Side-chain replacements in a minibinder against a lipocalin-like protein

The target was a lipocalin-like domain-containing protein from Gemmatimonadota, or possibly a single domain of that protein.

Target sequence: MNVHRVASHAAAWCGVVALVGCAKADNKADSAAAVSAASTPATTTTAAATMPAPIALADVAGTWKVRAVPTSGSDTAATETTLTATSTTEGWSTKFANGLVVPQKVTVAGDSIVTESAAPYKSVRRKGVTVTTRGVYRKEGDKLVGTVTAHYTVKGPDSVVVLRSEATKQP

Starting minibinder sequence: NEEEEEEEVEKLKEKMEELLEILKEAVENSDSEELKELYYDFKQNYNFFQYFKKKGTLTQYIDDYEDMFEDIFEKFEKIIESLQ

Folding the sequences together gives this model.
């Protein structure tokens, strides 16, 4: 009788997240004691008052033209890509102007869709640099609006770039 | 039809694998940084092609990979001509 392996997978998932969080929390608790005294409880009160409807992937399936603009730095040029969305968490991709099709791992977090590049890839914006990306999108009217965080494999202040992203569904 | 789509996928896979070996050999026999970059670009595309194929979601991307193959092959020819 092996029909309930789903419950085992859920327990393993929770355990892994807890272990990583605990290890980092131990270190951060020691050094963050002065910071946590100021930063805590006021930020959480608004979450309970806003319970947005969960996003349904069937409502976002299709092809989207995405325009992303860095929120800081000297390079403010927009990047236009094509996001292929499906009604499940499988088959998502971002296609860049140079033709590269990067698979996206997708999860749903309440009213948001979280996308992550399935593997590191060569950046279209920064020649010779490898990048991973994580996007968080919400539906606003007939658009998807969100933020993409790009992690470049370089040293220095430009190793992480945040982009404001807006997607319009194609016909 | 489904049989024609499977045949198209296997033909493209074989073409990509052949070009990958050709590029690998060209990189080993030259000091061209352009060839090295092209080889790694193509290898990345091949790896993502295999990702979609393994996930069973490749069908919607076949034309994208055919276009990518033609672009890479054209770039390869131009680089080889420049190295004569």
């Amino acid at each position: 009788m092996n029909v309930h392996r789903v419950a085992s997978h859920a327990a393993a998932w929770c355990g892994v997240v807890a272990l990583v969080g605990c290890a980092k929390a131990d270190n951060k608790a020691d050094s963050a004691a002065a910071v946590s005294a100021a930063s805590t409880p006021a930020t959480t009160t608004t979450a309970a008052a806003t319970m947005p409807a969960p996003i349904a992937l069937a409502d976002v399936a299709g092809t989207w033209k995405v325009r992303a603009v860095p929120t800081s730095g000297s390079d403010t040029a927009a990047t236009e890509t094509t996001l292929t969305a499906t009604s499940t968490t499988e088959g998502w991709s971002t296609k860049f102007a140079n033709g590269l099709v990067v698979p996206q791992k997708v999860t749903v977090a309440g009213d948001s869709i979280v996308t992550e590049s399935a593997a590191p890839y060569k950046s279209v914006r920064r020649k010779g640099v490898t990048v991973t990306t994580r996007g968080v999108y919400r539906k606003e009217g007939d658009k998807l609006v969100g933020t993409v965080t790009a992690h470049y494999t370089v040293k220095g202040p430009d190793s992480v770039v945040v982009l404001r992203s807006e997607a319009t569904k194609q016909p | 039809n489904e049989e024609e789509e499977e045949e198209e996928v296997e033909k493209l896979k074989e073409k990509m694998e052949e070009l990958l070996e050709i590029l690998k050999e060209a990189v080993e026999n030259s000091d061209s940084e352009e060839l090295k970059e092209l080889y790694y670009d193509f290898k990345q595309n091949y790896n993502f092609f295999q990702y979609f194929k393994k996930k069973g979601t490749l069908t919607q991307y076949i034309d994208d990979y055919e276009d990518m193959f033609e672009d890479i092959f054209e770039k390869f020819e131009k680089i080889i001509e420049s190295l004569q």

All structures and binding effects described here came from computation, and none was measured.

The first variant carried p.Gln44His in helix 2 of the binder. Gln44 lay against target Leu100 and Tyr121 and formed a hydrogen bond with the backbone of target Lys122. Predicted affinity was much lower than for the parent sequence, the best design so far, and the replacement was discarded. The complex could not be modelled reliably. Histidine can also form hydrogen bonds, but its shorter, stiffer side chain may have been unable to reach that backbone.

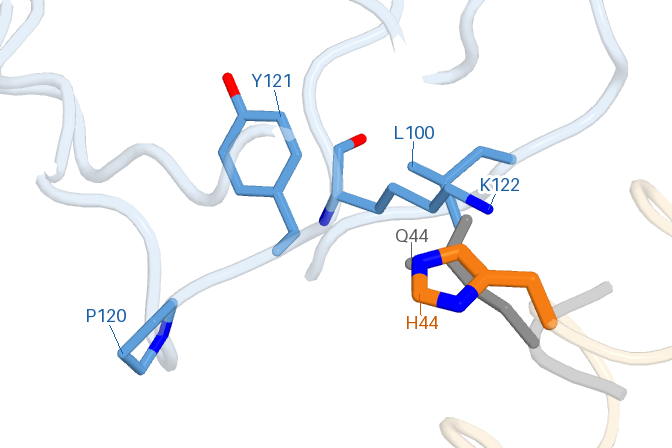
Binder p.Gln44His beside target Leu100, Tyr121 and Lys122, with the old side chain gray, the new one orange and target residues blue. The close-ups each come from a single predicted structure, whose polar contacts are dashed; the description keeps to bonds found in a majority of the models.

Further along helix 2, p.Lys55Met replaced a lysine that formed a salt bridge with target Glu90. This variant had far lower predicted affinity and no dependable placement on the target. Methionine is about as long as lysine but uncharged, so the parent sequence may have relied on the ion pair.

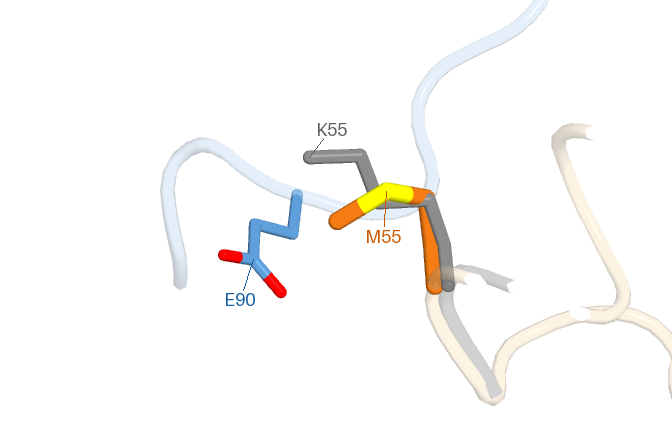
Binder p.Lys55Met near target Glu90.

The variant p.Glu37Asp/p.Gln60Glu changed two sites. Glu37, in helix 2, only grazed target Lys122 and Lys127, while Gln60, in the loop after that helix, hydrogen-bonded to the backbone of target Gly91. Predicted affinity fell far below that of the parent sequence, and the binding arrangement was uncertain. Glutamate cannot donate a hydrogen bond as glutamine can, and aspartate has less reach toward the lysines. Either change could have been responsible.

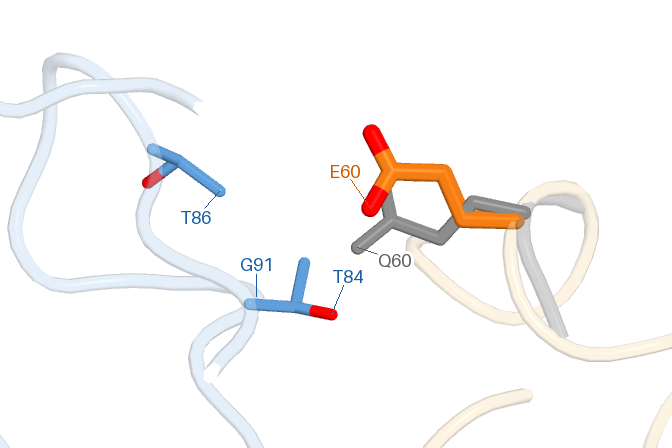
Binder p.Gln60Glu with target Thr84, Thr86 and Gly91.

In p.Gln44Ser, a small polar residue replaced the glutamine that contacted target Leu100, Tyr121 and the Lys122 backbone. Much lower predicted affinity followed, with no trustworthy model of the complex. Serine was probably too short for either the packing or the hydrogen bond. Together with histidine, it suggested that polarity alone was not enough at this position.

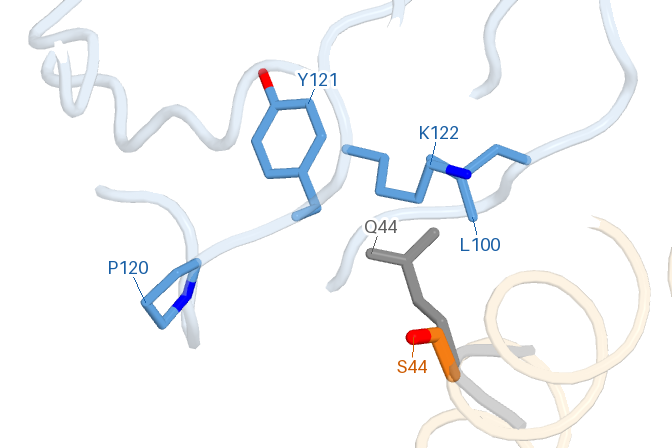
Binder p.Gln44Ser with target Leu100, Tyr121 and Lys122.

The replacement p.Phe48Leu altered a helix 2 residue that rested on target Leu100, Val102, Pro103, Ala119 and Tyr121. Predicted affinity was markedly lower, and the binder's position could not be established. Leucine is hydrophobic too, but its smaller, branched side chain probably covered this nonpolar patch less well than a flat ring.

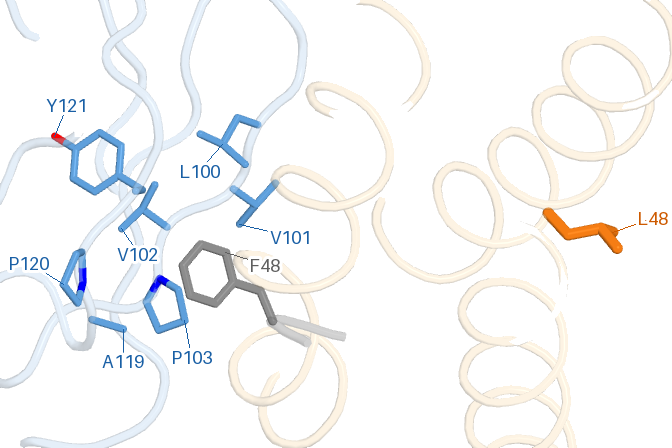
Binder p.Phe48Leu among target Leu100, Val102, Pro103, Ala119 and Tyr121.

The pair p.Glu37Asp/p.Gln60Ala shortened the acid near target Lys122 and Lys127 and removed the amide that bonded to target Gly91. The variant ranked far lower in predicted affinity and gave no reliable complex. An alanine side chain cannot form hydrogen bonds, which offered one explanation, although the effect of Asp37 could not be separated from it.

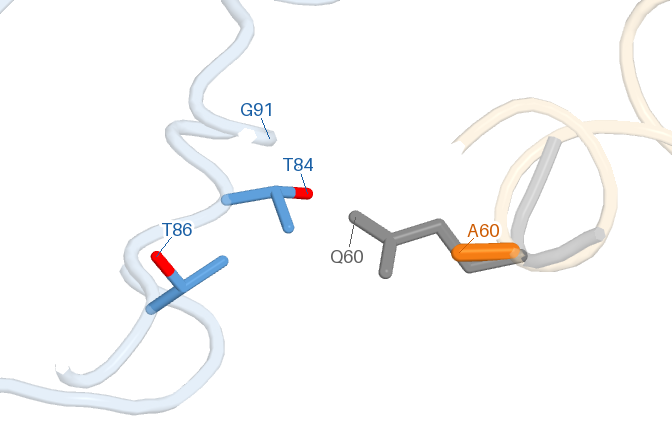
Binder p.Gln60Ala with target Thr84, Thr86 and Gly91.

With p.Gln60Phe, the glutamine bonded to target Gly91 was replaced on its own. Predicted affinity dropped sharply, and the mode of binding was left unresolved. This showed that a change at position 60 could be costly by itself. Glutamate, alanine and phenylalanine all lack a side-chain hydrogen-bond donor, consistent with a need for the glutamine amide.

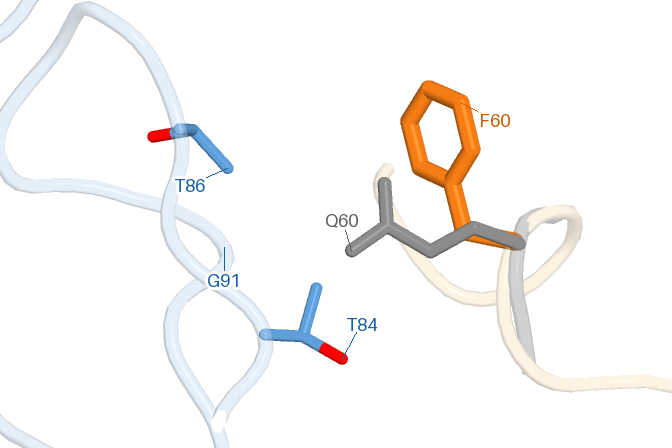
Binder p.Gln60Phe with target Thr84, Thr86 and Gly91.

The variant p.Phe48Trp/p.Phe52Tyr enlarged two rings on helix 2. Phe48 covered the patch around target Val102 and Tyr121, and Phe52 lay against target Val101 and Pro103. The result was a much lower predicted affinity, with no secure placement of the binder. Tryptophan may have crowded the interface, or the tyrosine hydroxyl may have been buried without a partner; the double variant could not distinguish these possibilities.

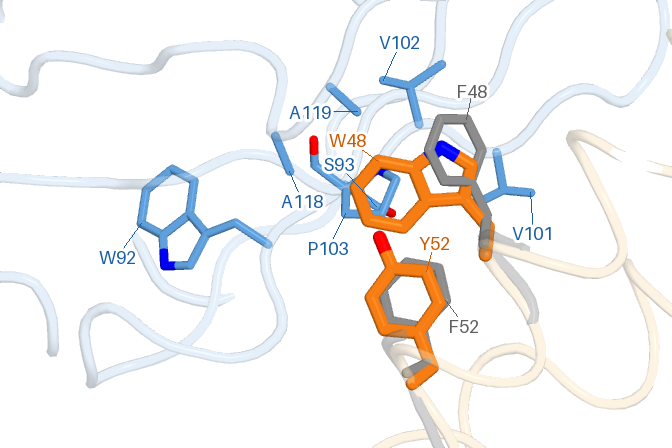
Binder p.Phe48Trp/p.Phe52Tyr near target Trp92, Ser93, Val101, Val102, Pro103 and Ala119.

In p.Phe48Ala, the ring that spanned target Leu100, Val102, Pro103, Ala119 and Tyr121 was cut back to a methyl group. Predicted affinity was far lower, and no credible complex emerged. Alanine would leave most of the patch uncovered. The three substitutes at position 48 thus fitted a preference for the size and shape of phenylalanine, though tryptophan had not been tested alone. The starting design remained the parent sequence.

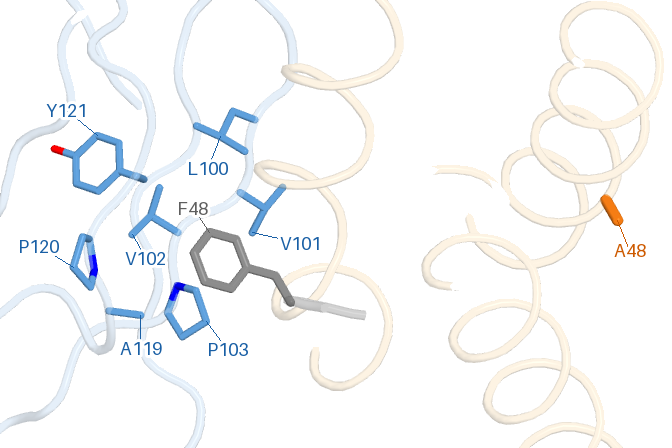
Binder p.Phe48Ala among target Leu100, Val102, Pro103, Ala119 and Tyr121.

Two helix 3 residues changed in p.Tyr65Phe/p.Asp71Lys. Tyr65 made only glancing contact with target Val101, and Asp71 had no consistent partner on the target. Predicted affinity was much higher, and this variant became the parent sequence. Neither new side chain kept a persistent contact with the target. The binder shifted, its Phe73 came against target Trp13, and the salt bridge from its Lys55 to target Glu90 disappeared, so that ion pair was dispensable in the new arrangement. The contacts did not clearly explain the gain. Removing a hydroxyl or reversing a charge in this acidic helix may have acted through the binder's own structure, but neither replacement could be credited individually.

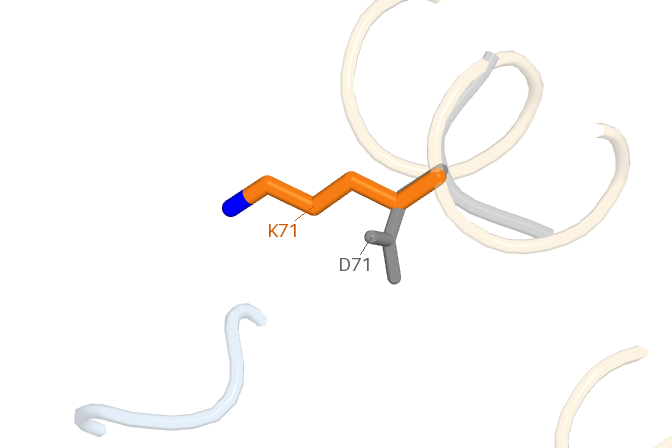
Binder p.Asp71Lys, with no target residue near enough to be drawn.

Also in helix 3, p.Met68Tyr replaced a methionine that had no lasting contact with the target. The variant showed higher predicted affinity and was adopted as the parent sequence. Tyr68 rested on target Gly99 and Leu100, while the binder moved again and its Phe69 lost contact with target Trp13. Glycine has no side chain and leaves its backbone accessible to a flat ring, so the tyrosine probably helped by extending the packed surface there and over the neighboring leucine.

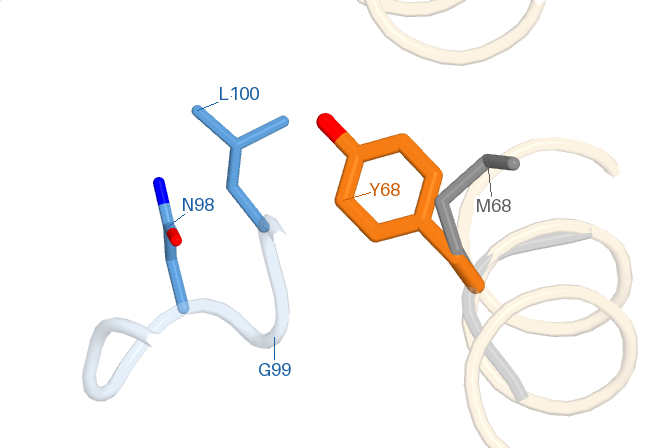
Binder p.Met68Tyr with target Asn98, Gly99 and Leu100.

The replacement p.Tyr40Glu put an acid in helix 2, where the tyrosine had not consistently reached the target. Predicted affinity was higher than for the parent sequence, and Glu40 was carried forward. The binder's position shifted, and the new side chain just brushed target Lys122. A negative charge near that lysine may have added electrostatic attraction, but no salt bridge from Glu40 was seen, and so light a contact left the explanation tentative.

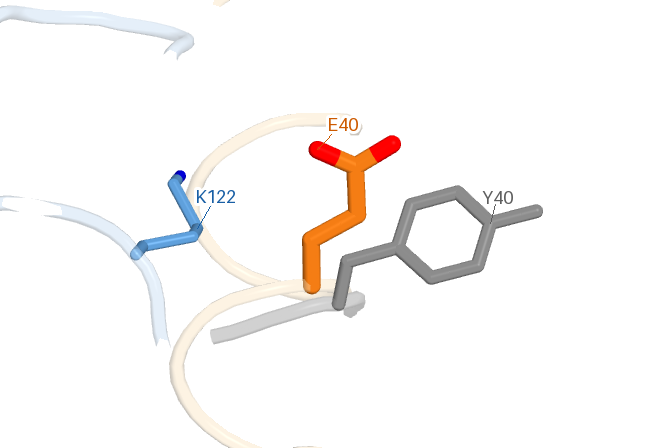
Binder p.Tyr40Glu near target Lys122.

In p.Phe52Leu, the replaced ring lay against target Ser93, Val101 and Pro103. This variant had substantially lower predicted affinity and was set aside. Its complex could not be modelled with confidence. Leucine probably spanned these strand residues less well than phenylalanine. Along with the earlier double variant containing Tyr52, the result suggested a site suited to a plain, nonpolar aromatic ring.

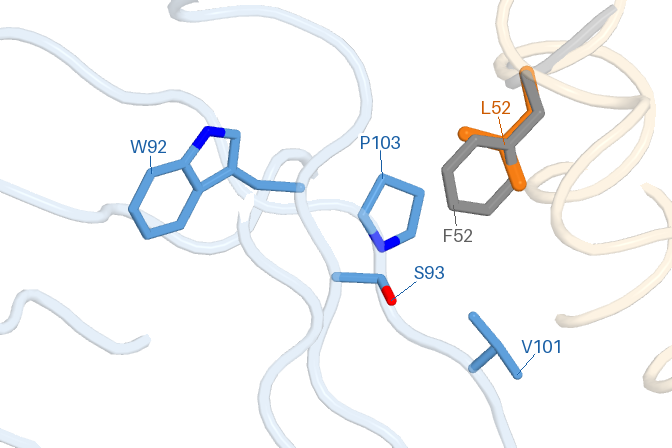
Binder p.Phe52Leu with target Trp92, Ser93, Val101 and Pro103.

The variant p.Tyr61Ser/p.Tyr68Met removed two tyrosines. Tyr61, in the binder loop, contacted target Thr84, Gly91, Ser93 and Val101 and hydrogen-bonded to Ser93 and the Gly91 backbone; Tyr68 covered target Gly99 and Leu100. Predicted affinity was far lower, and the parent sequence was kept. Ser61 retained only the hydrogen bond to Ser93, and Met68 reached only Gly99. As the binder shifted, its Phe52 lost target Val101, and its Thr57 and Gln60 lost target Gly91. Binder Asn45 gained packing with target Leu100 and a hydrogen bond to the Val101 backbone, and binder Phe48 reached target Ala119, but these contacts evidently did not compensate. Methionine at position 68 had already proved less favorable than tyrosine. Losing the Tyr61 ring probably added to the cost, although its share was not isolated.

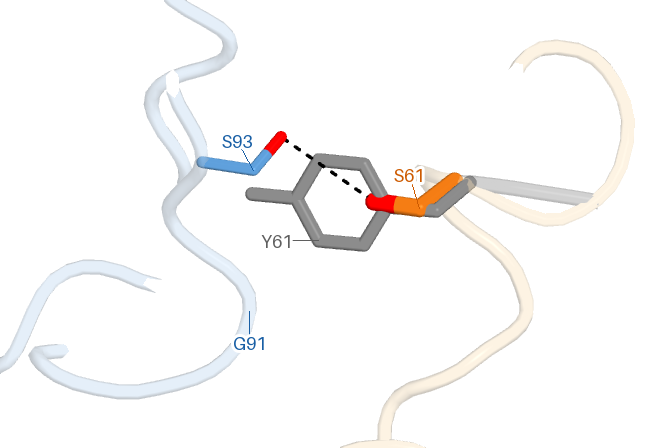
Binder p.Tyr61Ser with target Gly91 and Ser93.

The replacement p.Phe48Leu was then made in the current parent sequence, where Phe48 lay on target Leu100, Val102, Pro103 and Tyr121. Once more predicted affinity was much lower, and no reliable binding arrangement was found. The gains elsewhere had apparently not relieved the need for a ring on this patch.

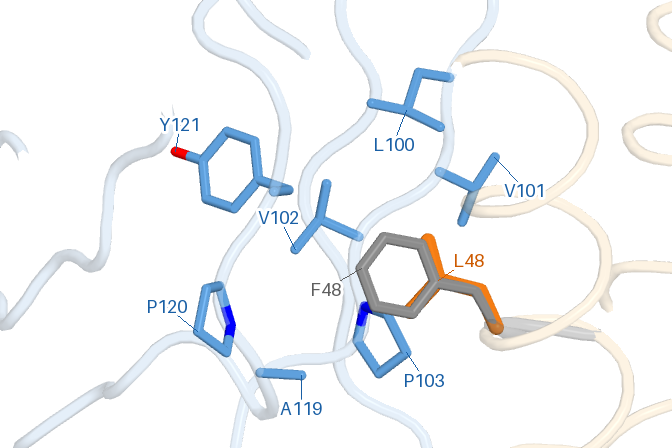
Binder p.Phe48Leu among target Leu100, Val102, Pro103 and Tyr121.

The best design overall carried p.Tyr40Glu/p.Tyr65Phe/p.Met68Tyr/p.Asp71Lys. Its predicted affinity was much higher than that of the starting design, and its interface was modelled with confidence.

Final minibinder sequence: NEEEEEEEVEKLKEKMEELLEILKEAVENSDSEELKELYEDFKQNYNFFQYFKKKGTLTQYIDDFEDYFEKIFEKFEKIIESLQ

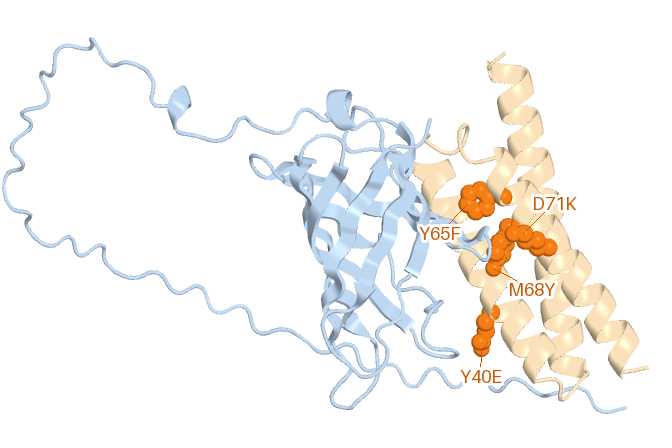
The final complex, with the target pale blue, the binder pale orange and side chains that differ from the start shown as orange spheres.

The predictions favored a binder that laid aromatic side chains across the target surface from Gly99 to Pro103. Phe48 covered target Leu100, Val102, Pro103 and Tyr121, Phe52 covered Ser93, Val101 and Pro103, and Tyr68 extended the contact to Gly99. Binder Tyr61 combined packing with hydrogen bonds at target Gly91 and Ser93. Around these rings, glutamine was preferred at positions 44 and 60, where it reached the backbone of target Lys122 and Gly91, respectively.

Acidic side chains suited the target's lysines. In the final model, binder Glu37, Asp41 and Asp64 formed salt bridges with target Lys127, Lys122 and Lys95, respectively, although none was replaced alone, and Glu40 was favored nearby. The Phe65 and Lys71 pair was worth keeping despite its lack of steady contact with the target. The predictions argued against shrinking the interface rings, enlarging Phe48 and Phe52 together, replacing either glutamine and, at least in the starting design, exchanging Lys55 for an uncharged methionine.